# Designing a Minibinder Against an Enterobacter Protein Tyrosine Phosphatase

The surface that the binder covered, on a protein tyrosine phosphatase from an unclassified Enterobacter, brought together the target's N-terminus, its C-terminal helix and tail, and a central stretch of loops, strand and helix. Aromatic and aliphatic side chains lay there among several arginines.

Target sequence: MVRSVLVICSGNLCRSPIAERLLRRDCIGLAVDSAGTLEVPAHLADPLAASLCSGSGLTLAGHSPRKLTVEMARQYDLLLAMEPHHISEIVALAPWARGKTLLFGHWSRRRAIPDPWRRGPAFFEHVFGLLEQDAREWALRLNSHE

Starting binder, a helical protein of 74 residues: SEEERRRFRAKRRVLLANGLSDGTAFIAAIWADPAYEGEFEEAIEDMEEDVRRKFRRARRLVRERRRRVRRARR

The predicted pose of the binder on its target:
């Protein structure tokens, strides 16, 4: 059984914190965390990400942005990245992790989840919808033991 | 789609029946999909040798099942 998932985007401010919470909600008994490929000076998730989560009954309270390390890449059964360049960055850090690293949009024809940063609330809502759809597809497979 | 989910579960079921652990069967079923045939060897190249053998075996088992299903539908 896949028991742990790490979700990765660039800053760990917008996409991966939302995806983390969605997977935790939708998956049974799954340890889910998130990280970014960049070190950022922020101490909280993005305010608009938090607002969108609140509108869906989720909270980003307690989220603290953090940079992906080699140790983190080793600890998780599955790594889910938002974009192809994130996969490249993960593999450069931890080459042995390539076989357990997939796009978050894998089940949607390997769709990249676009960066909503500085693109306005409507685009961020669109990205939130993509994250919801893809999180559900992962959950439907991760919750199955057939 | 529901059809895609059903096909994935069937691949996992074949791999579990052939002795792969739950975690290995899940990931191996993903890489065994024909859509990833060109990426398969790159995905497993940095794995340990015994893990690579399991993934290659998984791909063979999934391909054999797919051939049998196609013949049954004719």
């Amino acid at each position: 059984m896949v028991r742990s998932v790490l979700v990765i985007c660039s800053g760990n401010l917008c996409r991966s914190p939302i995806a983390e919470r969605l997977l935790r909600r939708d998956c049974i008994g799954l340890a889910v965390d998130s990280a970014g490929t960049l070190e950022v000076p922020a101490h909280l998730a993005d305010p608009l990400a938090a607002s969108l989560c609140s509108g869906s009954g989720l909270t980003l309270a307690g989220h603290s942005p953090r940079k992906l390390t080699v140790e983190m890449a080793r600890q998780y059964d599955l790594l889910l990245a938002m974009e192809p360049h994130h996969i490249s960055e993960i593999v450069a850090l931890a080459p042995w992790a390539r076989g357990k690293t997939l796009l978050f949009g894998h089940w949607s024809r390997r769709r990249a989840i676009p960066d909503p940063w500085r693109r306005g609330p409507a685009f961020f809502e669109h990205v939130f919808g993509l994250l919801e759809q893809d999180a559900r597809e992962w959950a439907l497979r991760l919750n199955s033991h057939e | 789609s529901e059809e895609e989910r059903r096909r994935f579960r069937a691949k996992r079921r074949v791999l579990l029946a052939n002795g792969l652990s739950d975690g290995t069967a899940f990931i191996a079923a993903i890489w065994a999909d024909p859509a990833y045939e060109g990426e398969f060897e790159e995905a497993i190249e940095d794995m340990e040798e015994d893990v690579r053998r399991k993934f290659r075996r998984a791909r063979r088992l999934v391909r054999e099942r797919r051939r049998r299903v196609r013949r049954a539908r004719r």

All structures and binding changes came from a model's assessment of each interface, and none was measured. Each mutant was made from, and compared with, the best design so far, called the baseline.

## The C-terminal helix and neighbouring loops

The first mutant, R5L with I27L, was predicted to boost binding. In binder helix 1, R5 had formed a salt bridge with target E137 but lay near the like charge of target R141. Leucine kept the packing against target L140 and R141, presumably without the repulsion. In helix 2, L27 settled against target K100, which isoleucine had only grazed. Both substitutions entered the baseline.

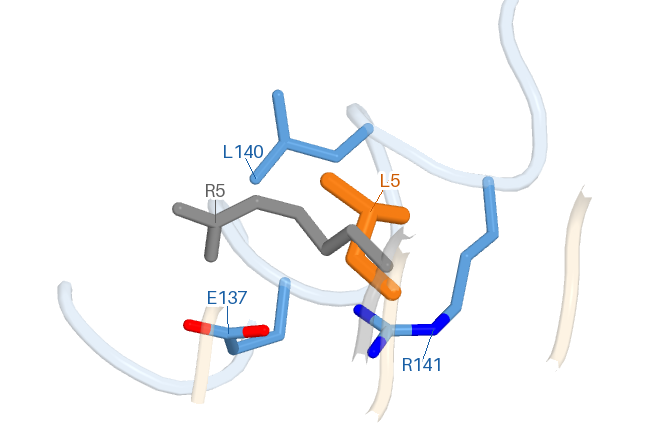
R5L beside target E137, L140 and R141, with the old side chain gray, the new one orange and target residues blue. In every panel, a dashed line is a polar contact in that particular model; the text goes by what most predictions agree on, which may be fewer bonds.

G23P with E39D left predicted affinity about the same, and the baseline stood. Proline in helix 2 added packing against target V2 and D77, while the shorter aspartate in helix 3 lost a salt bridge to target R110. The effects may have cancelled, or both been small.

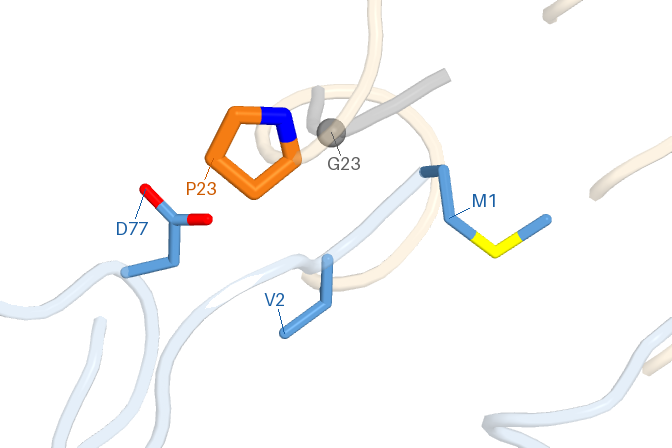
G23P with target M1, V2 and D77.

Computed binding fell steeply for E4D, D22E, I30K and A43Y together. The model could not place this mutant reliably. Plausible causes were a lysine where I30 had met the hydrophobic target residues L102 and W107, and a bulky tyrosine where A43 had hydrogen-bonded, backbone to backbone, with target G99.

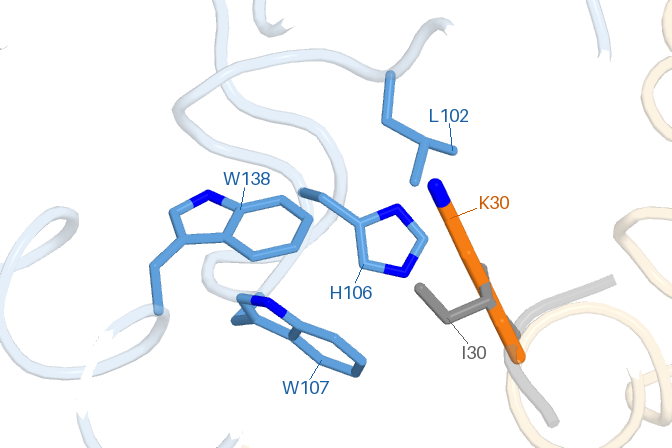
I30K laid onto the baseline pose, with target L102, H106, W107 and W138.

R13I with F26V was predicted to be very harmful, again leaving no dependable pose. R13 had paired with target E146, and the F26 ring, on helix 2, had nestled among target V2, W138, R141 and L142. Valine was probably too small to fill that pocket, although the substitutions were not separated.

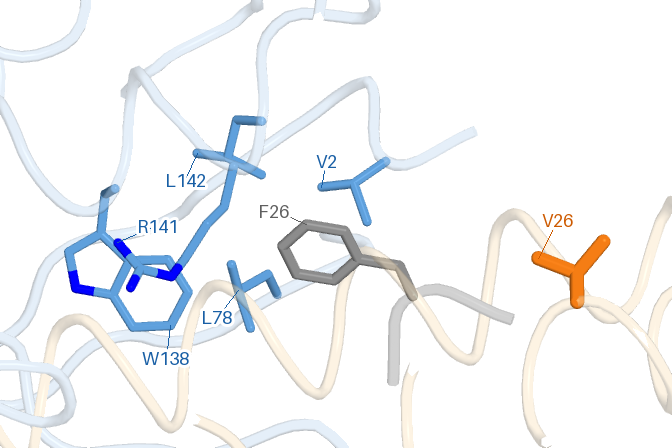
F26V laid onto the baseline pose, with target V2, W138, R141 and L142.

## The central stretch of the target

Two loop substitutions, Y36P and D46G, were predicted to be harmless, though no improvement. Proline gave up the tyrosine's packing and hydrogen bonds with target H106 and R110, and glycine lost most of the contact with target P95 and W96. These contacts appeared dispensable, unless new packing of binder W31 against target R98 compensated.

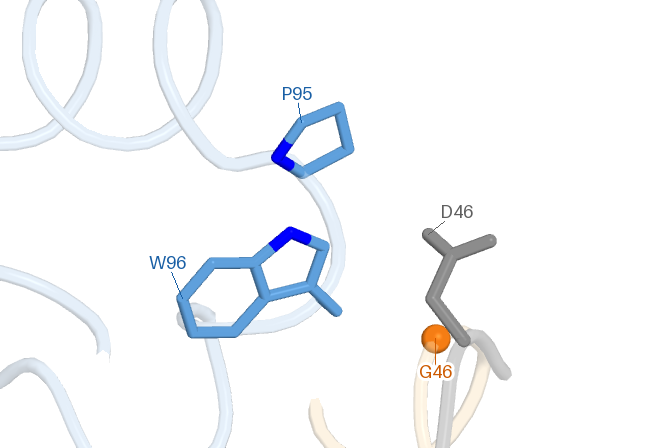
D46G with target P95 and W96.

Predicted affinity was lower with S1P and I30M. The binder's first residue had hardly engaged the target. Methionine kept the contacts with target L102 and W107 and added H106, while binder R13 lost its salt bridge. A flexible chain may have suited the site less than branched isoleucine, but the contacts did not settle this.

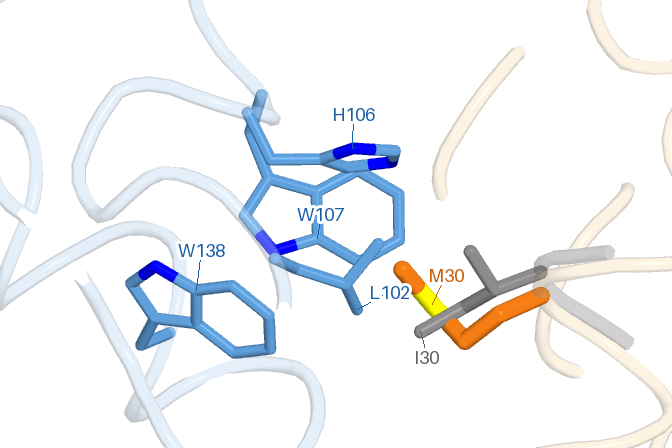
I30M with target L102, H106, W107 and W138.

S1G with Y36S made little difference to computed binding, and neither was retained. Position 1 stayed marginal. Serine kept a hydrogen bond to target R110 but left H106, again suggesting that position 36 did not need a ring.

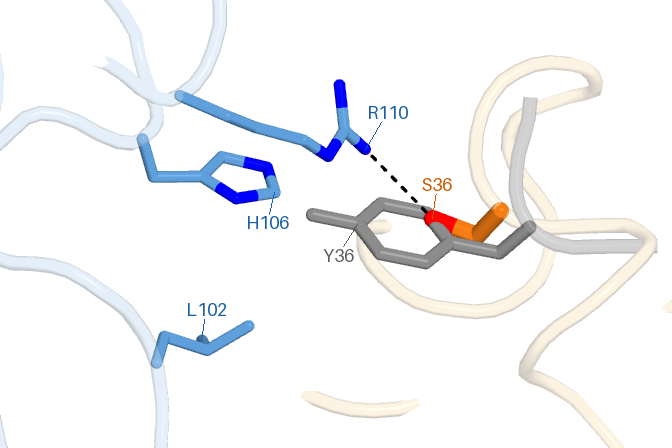
Y36S with target L102, H106 and R110.

W31F with Y36E was predicted to diminish binding. In helix 2, phenylalanine still lay against target G99 and L102, but lacked the indole NH to donate a hydrogen bond to the G99 backbone. The bond from binder A43 to G99 also disappeared, and E36 made no lasting contact. Since position 36 had tolerated other changes, W31F was the likelier cause.

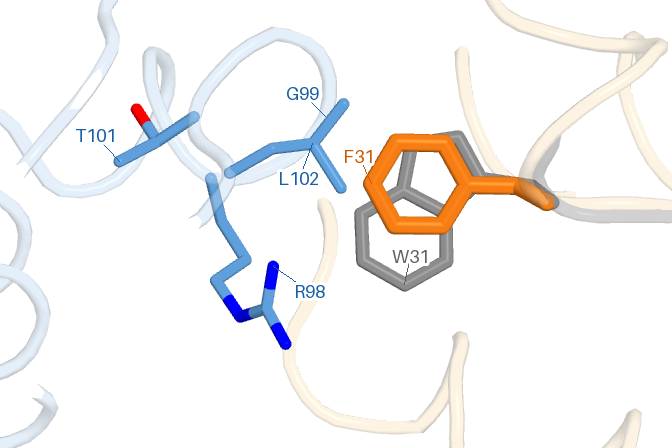
W31F with target R98, G99, T101 and L102.

## Contacts along the three binding helices

Predicted affinity was far lower for R9F with F26Y. In helix 1, F9 lay against target R141 and S144 but lost the arginine's hydrogen bond to the target L140 backbone. Y26 stayed among target V2, W138 and L142 but left R141. Its hydroxyl may have been poorly accommodated in this largely nonpolar pocket.

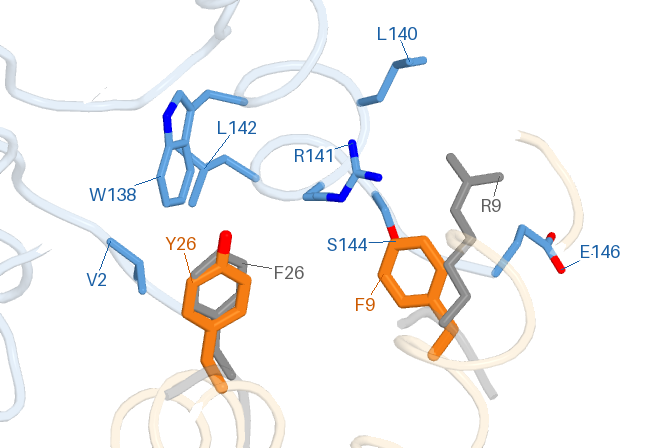
F26Y and R9F with target V2, W138, L140, R141 and L142.

The combination of F8Q, R9S, A43E and D46S sent computed binding sharply down, with no trustworthy pose. It removed the F8 ring from target W107 and R141, took away the arginine that bonded to target L140, and put a charge near target G99. No single substitution could be blamed.

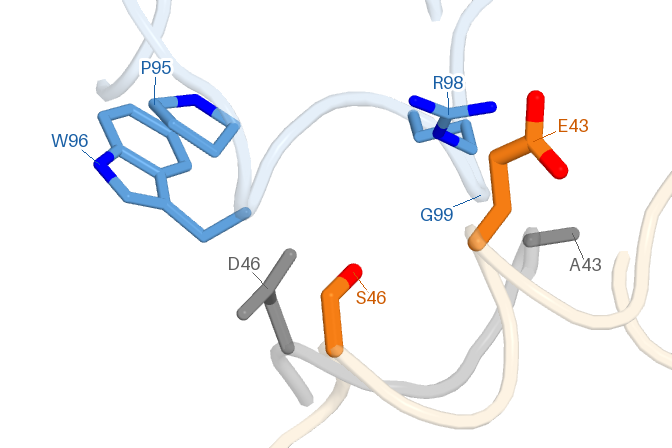
D46S and A43E laid onto the baseline pose, with target P95, W96, R98 and G99.

I30Q with E42Y was predicted to be harmful. Both gained hydrogen bonds, Q30 to target H106 and Y42, on helix 3, to target R98. However, glutamine lost the contact with target W107, suggesting that polar bonds were a poor exchange for hydrophobic packing at position 30.

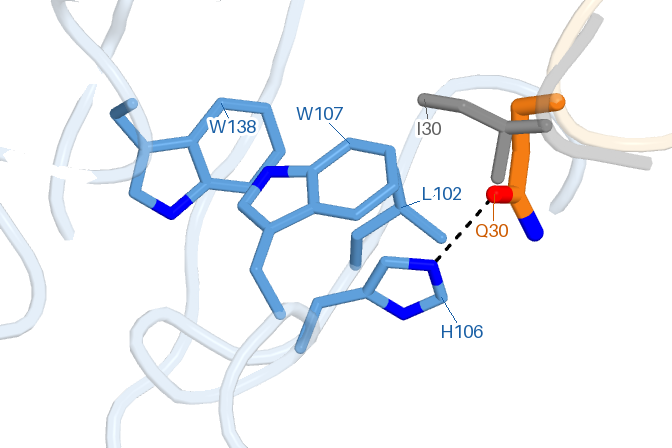
I30Q with target L102, H106, W107 and W138.

Computed binding went up with G23V, P34S, Y36S and D46H. Valine rested against target D77, where glycine had offered no side chain. The S34 backbone hydrogen-bonded to target R110, S36 made no persistent contact, and histidine kept the packing against target P95 and W96. The credit could not be divided, and all four joined the baseline.

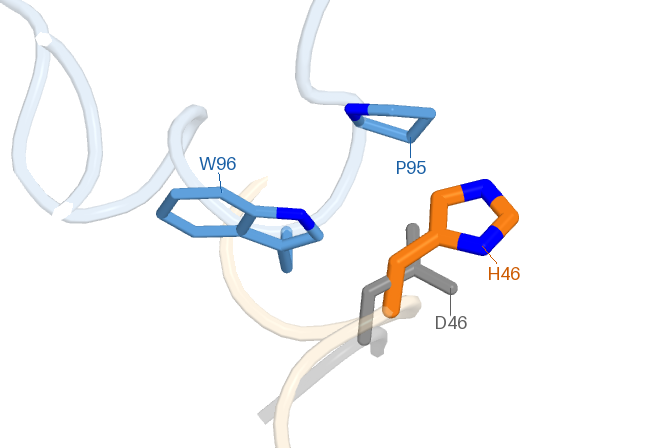
D46H with target P95 and W96.

F8Y with D22R was predicted to be neutral and was not adopted. Tyrosine preserved the ring contacts with target W107 and R141. Arginine still touched target M1, though without the hydrogen bond to its backbone, so that bond seemed to matter little.

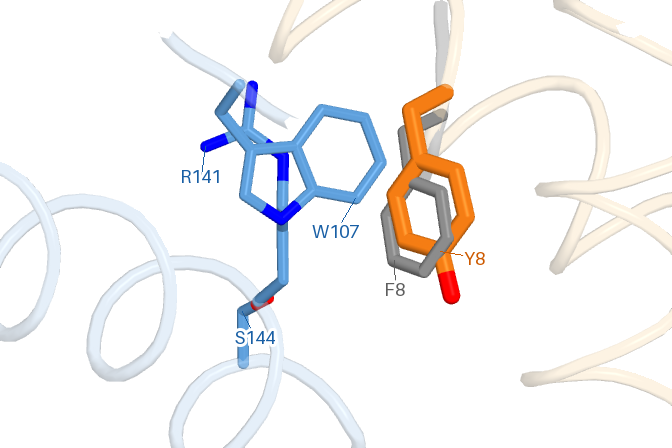
F8Y with target W107, R141 and S144.

E4M with F26Y was predicted to diminish binding greatly. Position 4 only brushed target R141 before and after, and Y26 kept all four pocket neighbours, so lost contacts offered no explanation. Two large drops now shared F26Y, which pointed to a cost of burying its hydroxyl.

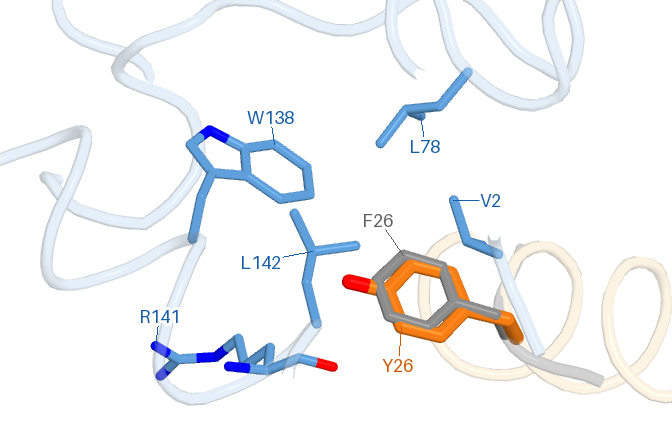
F26Y with target V2, W138, R141 and L142.

## The interface rim and the binder's body

Computed binding held roughly steady with S34A and H46F, so the baseline remained. Position 34 lost its backbone bond to target R110, while phenylalanine lay against target P95 and W96 as histidine had. Neither site appeared demanding.

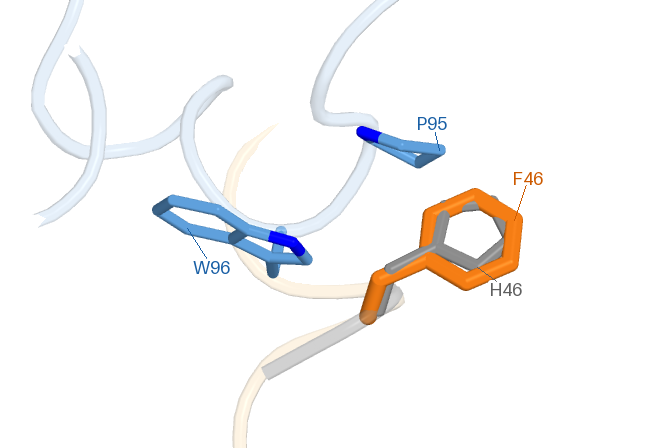
H46F with target P95 and W96.

T24I with R59F was predicted to be helpful, and both were carried forward. Neither position, in helices 2 and 4 respectively, touched the target consistently before or after, and binder F8 even lost contact with target W107. The contacts did not explain the gain, though more hydrophobic side chains might have stabilized the binder's fold.

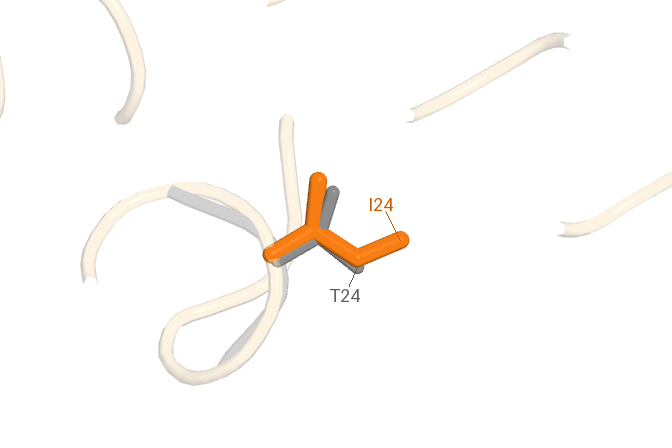
T24I, with no target residue close enough to be drawn.

L16K with F55S lowered predicted affinity. The lysine on helix 1 gained a salt bridge with target E146, while position 55 on helix 4 stayed clear of the target. Several other contacts also formed, so the cost may have come from removing two hydrophobic residues that supported the fold.

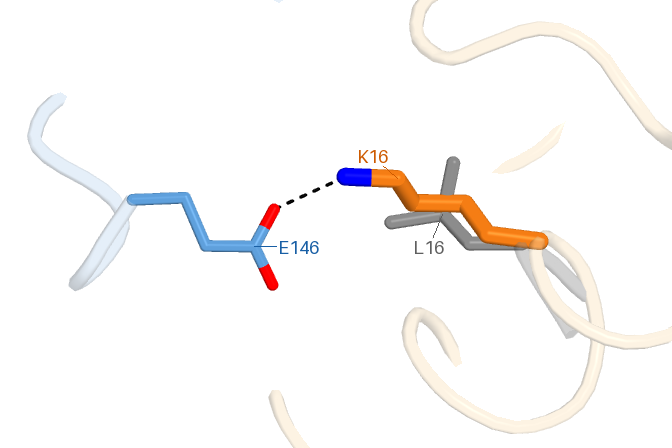
L16K with target E146.

## The pocket beside target W138

Predicted affinity dropped heavily with E4S, R9F, D22E and F26M, and the binder shifted position. M26 left the pocket for target H106 and W107, while E22 moved from target M1 to W107 and a salt bridge with R141. Neither S4 nor F9 held a contact. Losing the aromatic anchor may have allowed the slip.

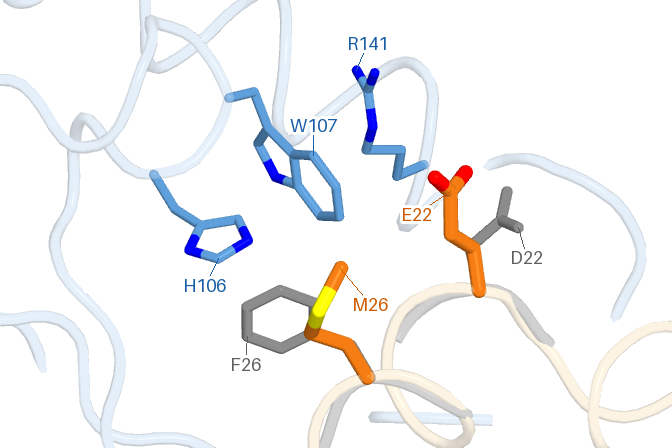
F26M and D22E with target H106, W107 and R141, the old binder laid onto the new pose.

For F8T with F26W, computed binding went down. Threonine lost contact with target R141. Tryptophan kept the pocket contacts and reached target L78, but binder R9 lost its bond to target L140 and binder I30 left target W138. The larger ring may have displaced its neighbours, although F8T could also have contributed.

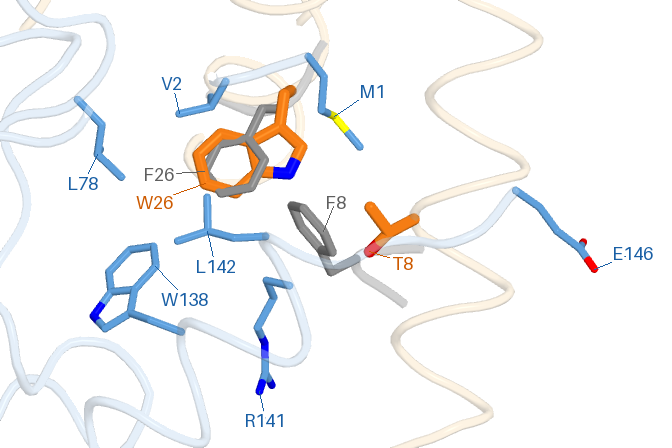
F26W and F8T with target V2, L78, W138, R141 and L142.

## The interface as a whole

The best design carried R5L, G23V, T24I, I27L, P34S, Y36S, D46H and R59F. Its interface was modelled with confidence, and its predicted affinity was far higher than that of the starting binder.

Final sequence: SEEELRRFRAKRRVLLANGLSDVIAFLAAIWADSASEGEFEEAIEHMEEDVRRKFRRAFRLVRERRRRVRRARR

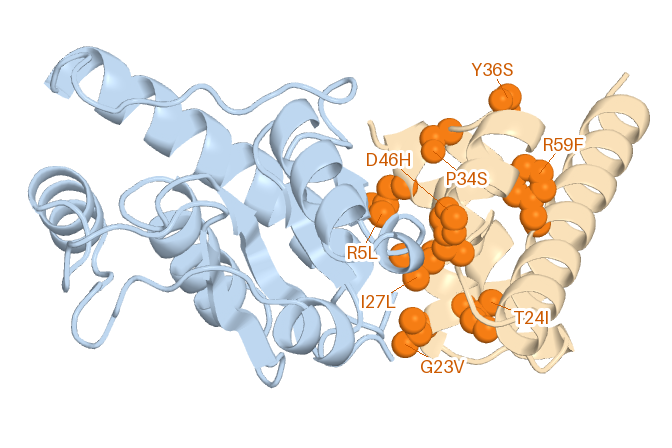
The whole final complex, with the target pale blue, the binder pale orange and side chains that differ from the start as orange spheres.

The predictions favored an interface centred on binder helix 2: phenylalanine at 26 among target V2, W138, R141 and L142, isoleucine at 30 against target L102 and W107, and tryptophan at 31 bonding to the target G99 backbone. Every mutant altering one of these had lower predicted affinity, although each carried other substitutions too.

Around this centre, the favored design had leucine at 5 and an aromatic ring at 8 beside target R141, arginine at 9 reaching the target L140 backbone, aliphatic residues at 23 and 27, and a small alanine at 43 near target G99. Positions 34, 36 and 46 were permissive. The predictions argued against a hydroxyl or a change of size at 26, polar or charged residues at 30, and giving up hydrophobic residues in the binder's body, even where a new salt bridge resulted.